Changing a nanobody at the surface of a DUF2249 protein

The surface our nanobody covers is mostly helical, a stretch of nonpolar and charged side chains bordered by loops and a piece of strand. It belongs to a DUF2249 domain-containing protein from Actinomycetes.

Here is the target: MTLYDPHAAADTDEFDVRKIPKSQRHPMIFARFDELAAGESFVLVNSHDPIHLREEFARDRPGTYDWRYLQGSTSDRLWRIRIVRITEP

And here is the starting binder: EVQLVESGGGLVQPGGSLRLSCAASDYSFSDLSLGWYRQAPGKGREFVAAISRYGYPAYADSVKGRFTISRDNSKNTVYLQMNSLRAEDTAVYYCAARGGRLGNYRYWGQGTQVTVSS

Folding the sequences together gives this model.
Amino acid sequence: MTLYDPHAAADTDEFDVRKIPKSQRHPMIFARFDELAAGESFVLVNSHDPIHLREEFARDRPGTYDWRYLQGSTSDRLWRIRIVRITEP
Amino acid sequence: EVQLVESGGGLVQPGGSLRLSCAASDYSFSDLSLGWYRQAPGKGREFVAAISRYGYPAYADSVKGRFTISRDNSKNTVYLQMNSLRAEDTAVYYCAARGGRLGNYRYWGQGTQVTVSS
Repeated sequence: MTLYDPHAAADTDEFDVRKIPKSQRHPMIFARFDELAAGESFVLVNSHDPIHLREEFARDRPGTYDWRYLQGSTSDRLWRIRIVRITEP
Repeated sequence: EVQLVESGGGLVQPGGSLRLSCAASDYSFSDLSLGWYRQAPGKGREFVAAISRYGYPAYADSVKGRFTISRDNSKNTVYLQMNSLRAEDTAVYYCAARGGRLGNYRYWGQGTQVTVSS
């Protein structure tokens, strides 16, 4: 199975929200998630562990996603999470 | 590539309504995710609304309940219905489109001015 392309994921599927005003981040992240077909994903890049966003996903999109921490460093202010759509939209 | 042309902007009083349209070229419109951004003088471009290729809408908190995004694939057009307009909604509104599951927004319109003033 080669549905995931590590080069494409490393180069093109990151969604970096660190320069987006905090009030706009969550709606834009959900817009990005809602574009995904089953098996597709993106990598969220944030300066902090996005705990409230994770809670929103559990509340508003239950059973539709997988949440995979790829990197998390408070000291480097860098958190990378792969969010995978696991159900058909 | 894909061309996006916004229309429907204008001058409106607070509390008023406008409907923006964004017509896309005859590329595969149904595969595009579409959105609206806006830029007020002296400010950065901010997210307003998006509608996925599957029809799921998303809204910035500042416009929820007042704005509605929709799409008509038969006309290659996305719409933004703006109700209960306020002075802070004054901006140039840009249509944007994304293709593919991994694409950034690749296409931008040239913008349409919305001015909310008494």

Every structure and every verdict on binding that follows comes from computation, with no measurement behind it. Numbering runs sequentially along each chain, without an antibody scheme.

At the start, the binder's framework residues Y37 and F47 lie against target M28, and F47 also touches target P27 and makes a backbone hydrogen bond to Q24. The three binding loops, CDR1 to CDR3, meet the target's helical A31, R32, D34 and E35 and reach into the surroundings. Each variant is made from the current lead, initially this design, and compared with it.

1. We begin in CDR3 with R98→D, which is a poorer predicted binder. The arginine forms a salt bridge with target E35 while lying against the like-charged R32. Aspartate might suit R32, but the variant cannot be placed reliably, so the lost bridge may matter more.

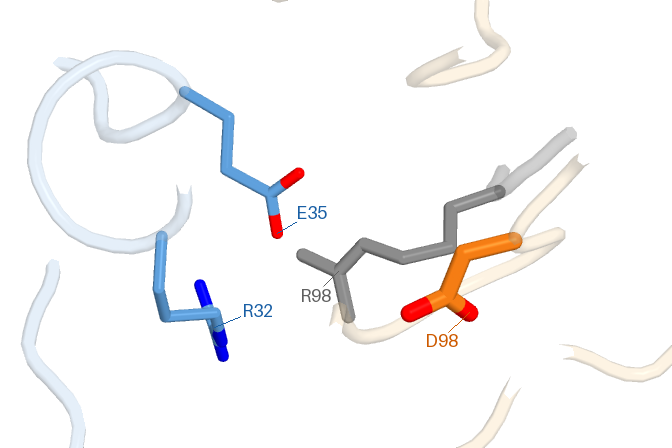
R98→D beside target R32 and E35, with the old side chain gray, the new one orange and target residues blue. Only one of the repeated predictions is pictured each time, with dashes for its possible hydrogen bonds; some don't hold up in repeat predictions, and the text doesn't count them.

2. With R98→G, predicted binding is reduced. Glycine removes any repulsion from target R32, along with the side chain that reaches E35. No dependable complex emerges, which suggests that the arginine is useful on balance.

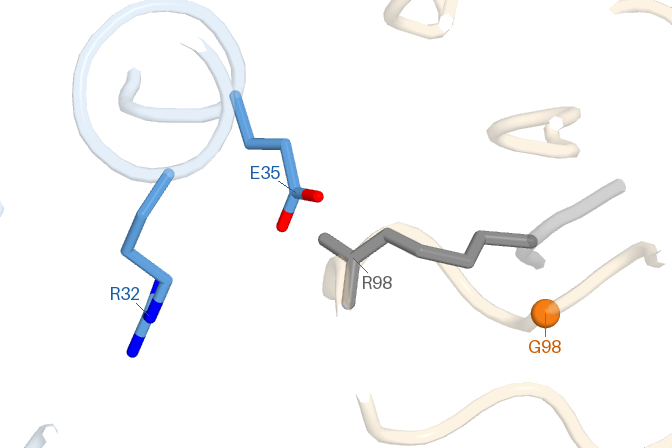
R98→G with target R32 and E35.

3. In CDR2, S52→Y underperforms in silico. The small serine hydrogen-bonds to the backbone of target D34 and rests against E35. The tyrosine's contacts are uncertain, but its ring is probably too large so close to the helix.

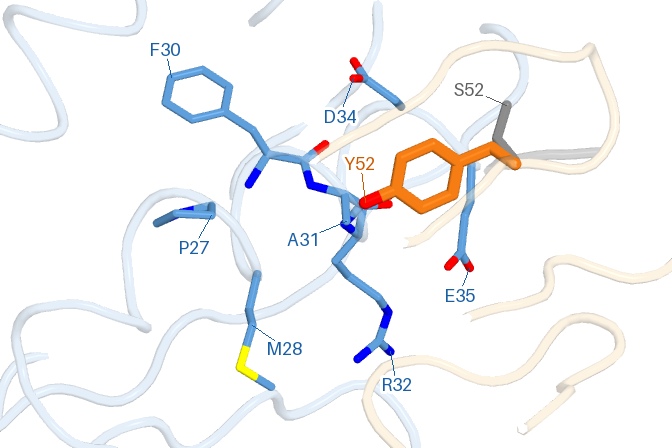
S52→Y laid onto the earlier pose, near target A31, D34 and E35.

4. The pair Y54→R/L102→F is expected to reduce affinity. In CDR2, Y54 touches target E35, A37 and P89, while in CDR3, L102 meets target D13. With two changes and no trustworthy placement, we cannot assign the loss to either.

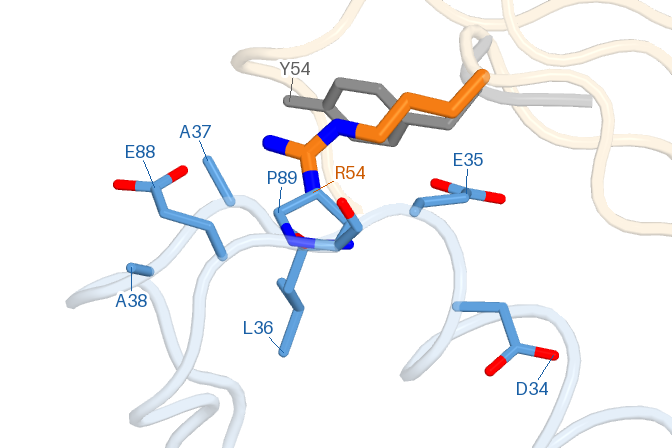
Y54→R laid onto the earlier pose, near target E35, A37 and P89.

5. Next, Y54→G/Y56→Q is expected to be a weaker binder. Both CDR2 tyrosines lean on target P89, and binder Y56 also meets target D34. Aromatic rings stack well on proline, so losing both may be costly, though the new arrangement is unresolved.

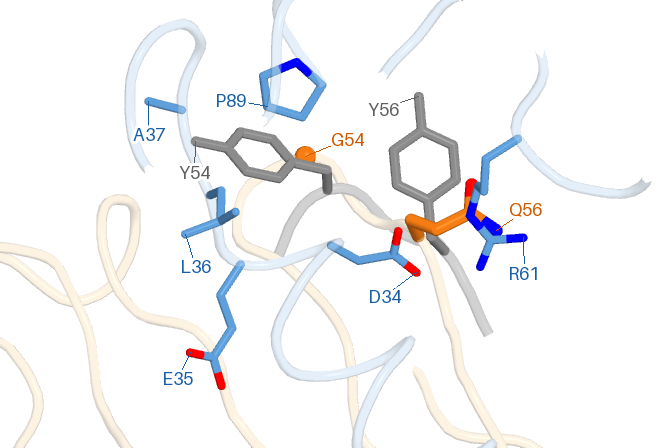
Y54→G/Y56→Q with target D34, E35, A37 and P89.

6. Y54→W/L102→F gives a poorer predicted binder. Tryptophan keeps an aromatic ring where tyrosine meets target P89, yet the binder finds no convincing position. The larger ring, the phenylalanine near target D13, or both could be responsible.

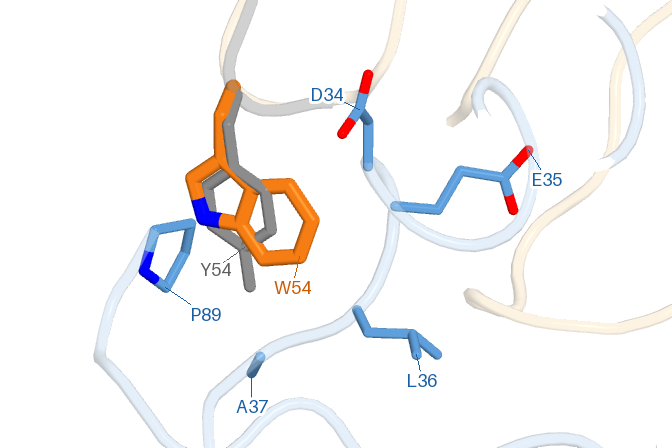
Y54→W laid onto the earlier pose, near target E35, A37 and P89.

7. Back in CDR3, R98→L underperforms in silico. Leucine offers nonpolar bulk but cannot replace the salt bridge to target E35. Its contacts are undetermined, and the likely lesson is that bulk alone is insufficient here.

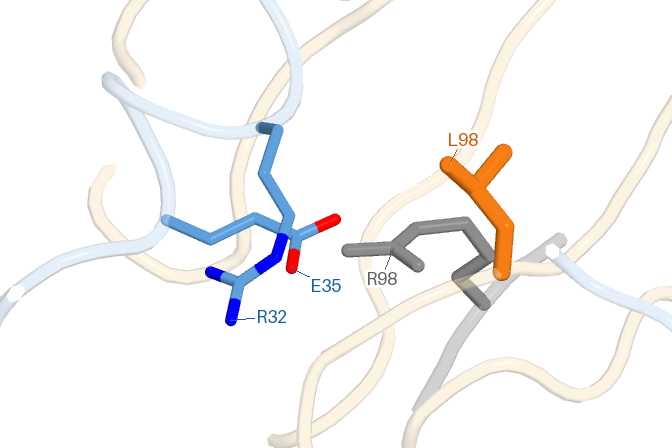
R98→L with target R32 and E35.

8. Predicted binding is reduced by Y54→K. Lysine could in principle pair with target E35, but no reliable model shows this. The tyrosine's flat ring presumably suits the target's nonpolar A37 and P89 better than a flexible, charged chain.

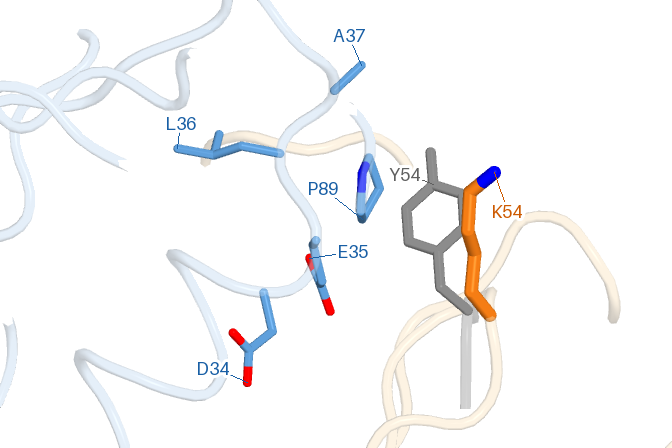
Y54→K with target E35, A37 and P89.

9. S33→K/S52→R, spanning CDR1 and CDR2, is expected to reduce affinity. Both serines touch target E35, and binder S52 bonds to the backbone of target D34. Positive charges look attractive here, but the variant has no clear placement, perhaps because the long chains lack room.

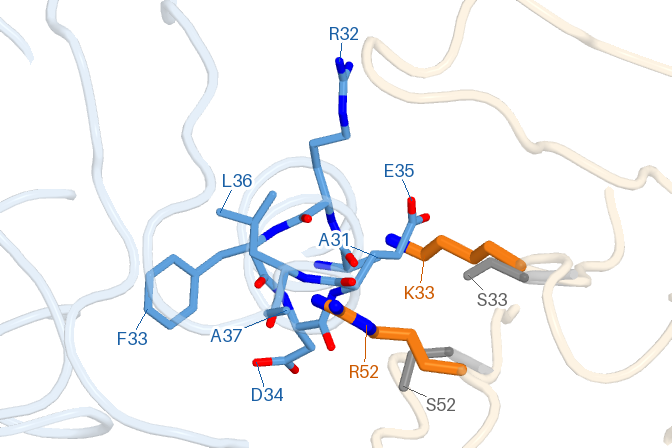
S33→K/S52→R laid onto the earlier pose, near target D34 and E35.

10. R53→S, in CDR2, is a poorer predicted binder. Arginine forms a salt bridge with E40 on a target strand, and serine is short and uncharged. Losing that link is a plausible cause, although the new contacts are unknown.

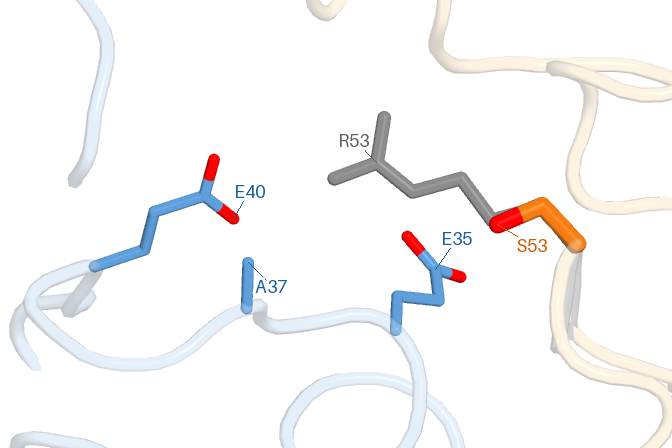
R53→S laid onto the earlier pose, near target E35, A37 and E40.

11. A58→V, also in CDR2, outperforms the current lead in silico. Alanine touches only target A31, whereas valine also reaches F30 as the binder shifts. A little more nonpolar bulk seems to fit this face of the helix, and we carry V58 forward.

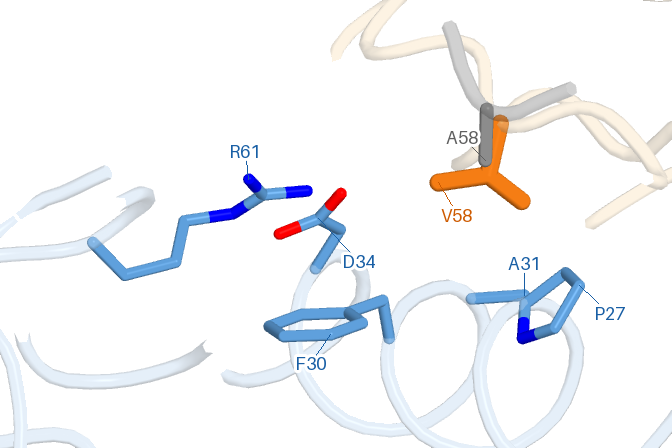
A58→V with target P27, F30 and A31.

12. R98→K/R106→N is expected to be a far weaker binder. Of these CDR3 arginines, R98 bridges to target E35, while R106 has no consistent partner at this stage. Lysine keeps the charge but has less reach and fewer hydrogen-bond donors. Without a credible complex, either change could explain the drop.

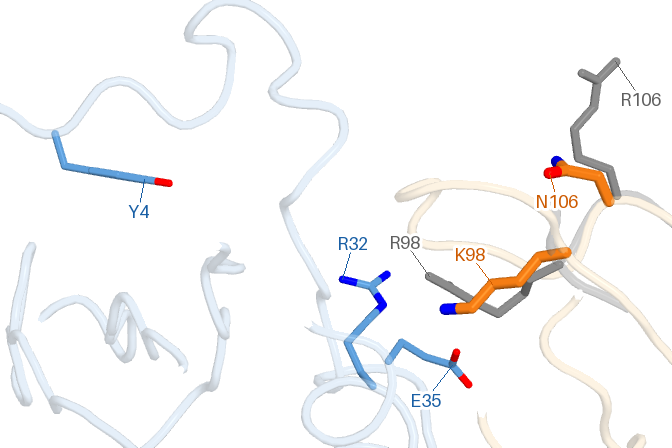
R98→K/R106→N with target Y4, R32 and E35.

13. With L102→F alone, predicted binding is reduced. In the current lead, L102 makes a backbone hydrogen bond to target R32. Phenylalanine instead lies along target D11, T12 and D13, and the binder shifts. The added contact apparently does not repay the lost bond.

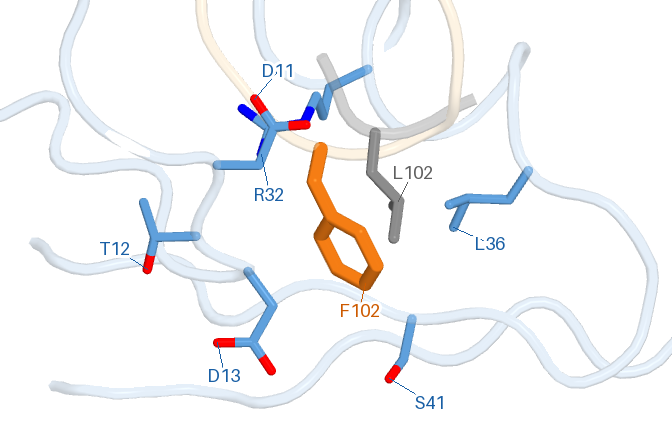
L102→F with target D11, T12, D13 and R32.

14. Y56→R/L102→F is a far better predicted binder. The binder shifts, and R56 keeps the tyrosine's contact with target D34 while trading P89 for R61. Binder F102 touches target T12 and D13 with the backbone bond to R32 intact, and binder N104 gains a hydrogen bond to target D11. Comparison with variant 13 credits Y56→R, at least when F102 is present. Acidic D34 may favor arginine, though with like-charged target R61 nearby, the contacts do not fully explain so large a gain. Both changes join the current lead.

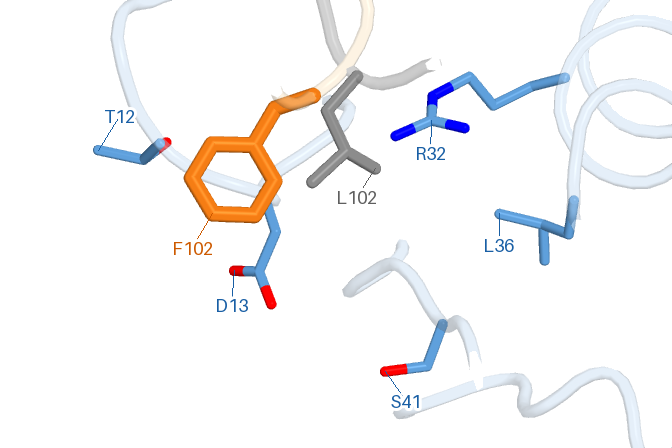
L102→F with target T12, D13 and R32.

15. In CDR1, S33→G is expected to enhance affinity. Serine by now hydrogen-bonds to target E35, which glycine only grazes. Elsewhere, binder R53 gains a backbone hydrogen bond to target E35, and binder R101 meets target E40. Binder R98 bonds to the backbone of target A31 and escapes the nearby charge of R32, while binder N104 loses its bond to target D11. Removing the side chain may let the loops settle more favorably. We keep G33.

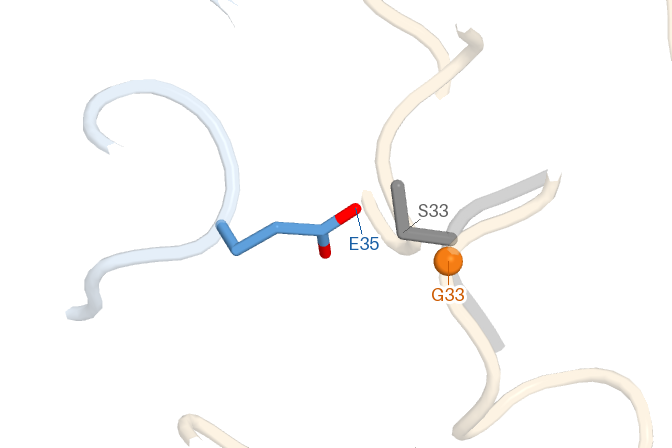
S33→G with target E35.

16. Y54→F leaves predicted binding essentially unchanged. Phenylalanine preserves the contacts with target E35 and P89 and adds A37, suggesting that the ring matters more than the hydroxyl. The current lead retains tyrosine.

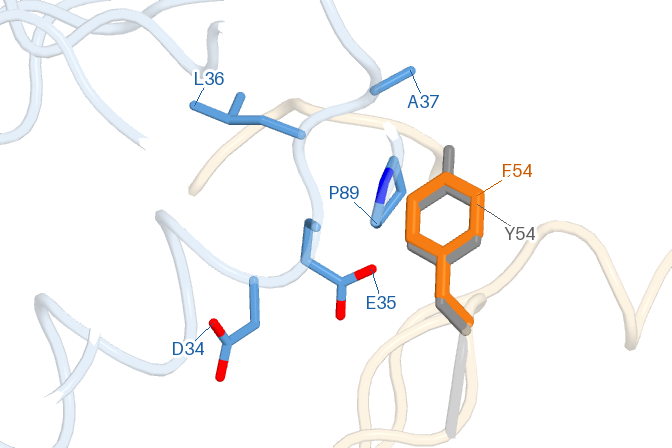
Y54→F with target E35, A37 and P89.

17. V58→Y underperforms severely in silico. Valine now nestles against target P27, F30 and A31, and with tyrosine the binder cannot be positioned with confidence. A space that welcomes the step up from alanine probably cannot hold a large ring.

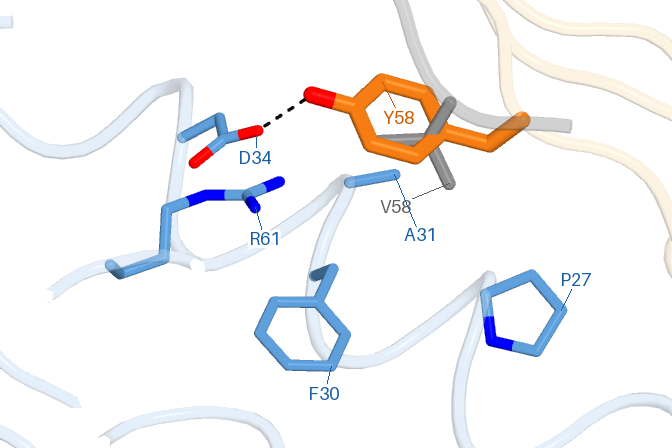
V58→Y with target P27, F30 and A31.

18. R98→D, tried on this later lead, is expected to reduce affinity. Arginine's hydrogen bond to the backbone of target A31 disappears, and aspartate finds no lasting partner. Binder R101 also leaves target E40, and binder R106 loses a salt bridge it has acquired with target D11. R98 may therefore help position CDR3.

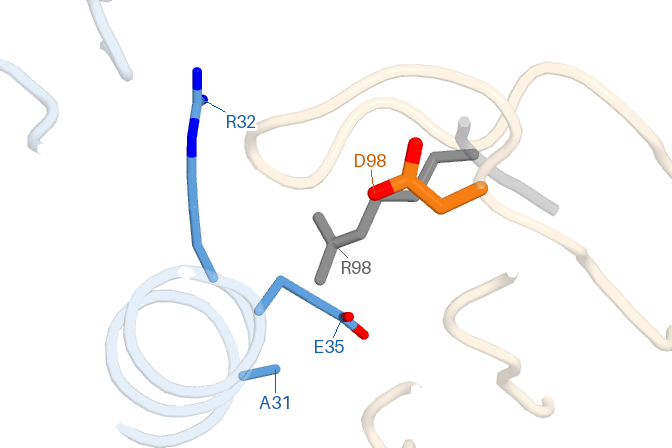
R98→D with target A31, R32 and E35.

19. Y54→D/Y59→F, both in CDR2, makes a far poorer predicted binder. Binder Y54 rests on target E35 and P89, whereas binder Y59 only brushes target P27. Replacing a ring with a negative charge beside E35 is the likelier cause, but the changes are not separated and the new geometry is uncertain.

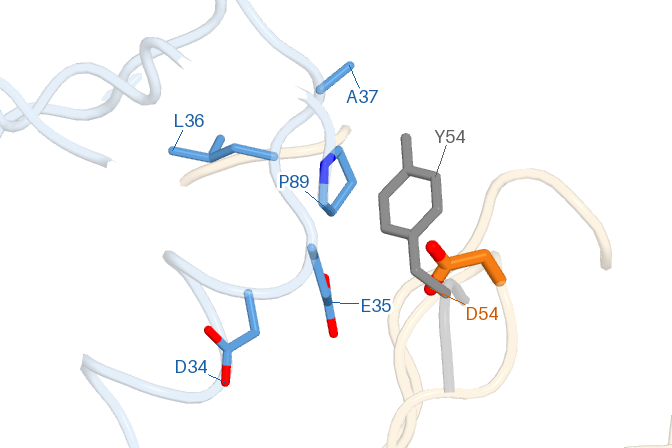
Y54→D with target D34, E35 and P89.

The best design overall is variant 15, carrying S33→G/Y56→R/A58→V/L102→F. It is a far better predicted binder than the start, with a confidently modelled interface.

Here is its sequence: EVQLVESGGGLVQPGGSLRLSCAASDYSFSDLGLGWYRQAPGKGREFVAAISRYGRPVYADSVKGRFTISRDNSKNTVYLQMNSLRAEDTAVYYCAARGGRFGNYRYWGQGTQVTVSS

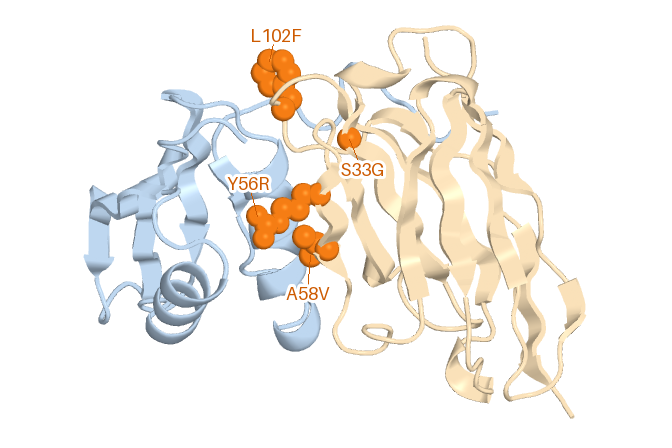
The final complex, with the target pale blue, the binder pale orange and side chains that differ from the start as orange spheres.

So what does this target want? The predictions favor a modest nonpolar side chain, valine, at binder position 58, against target P27, F30 and A31. Framework F47, never varied, covers the neighboring target M28. They favor tyrosine or phenylalanine at 54 against target P89, and small residues near target D34 and E35, namely glycine at 33 and serine at 52.

Around this center they favor arginines on the binder: R53 for target E40, R98 for the backbone of target A31, and R56 beside target D34. Binder R106 also bridges to target D11, though it is never changed alone. Phenylalanine at 102 is supported only together with R56.

The predictions argue against tyrosine at 52 or 58, charged replacements at 54, long basic chains at 33 and 52 together, and giving up the arginine at 53 or 98.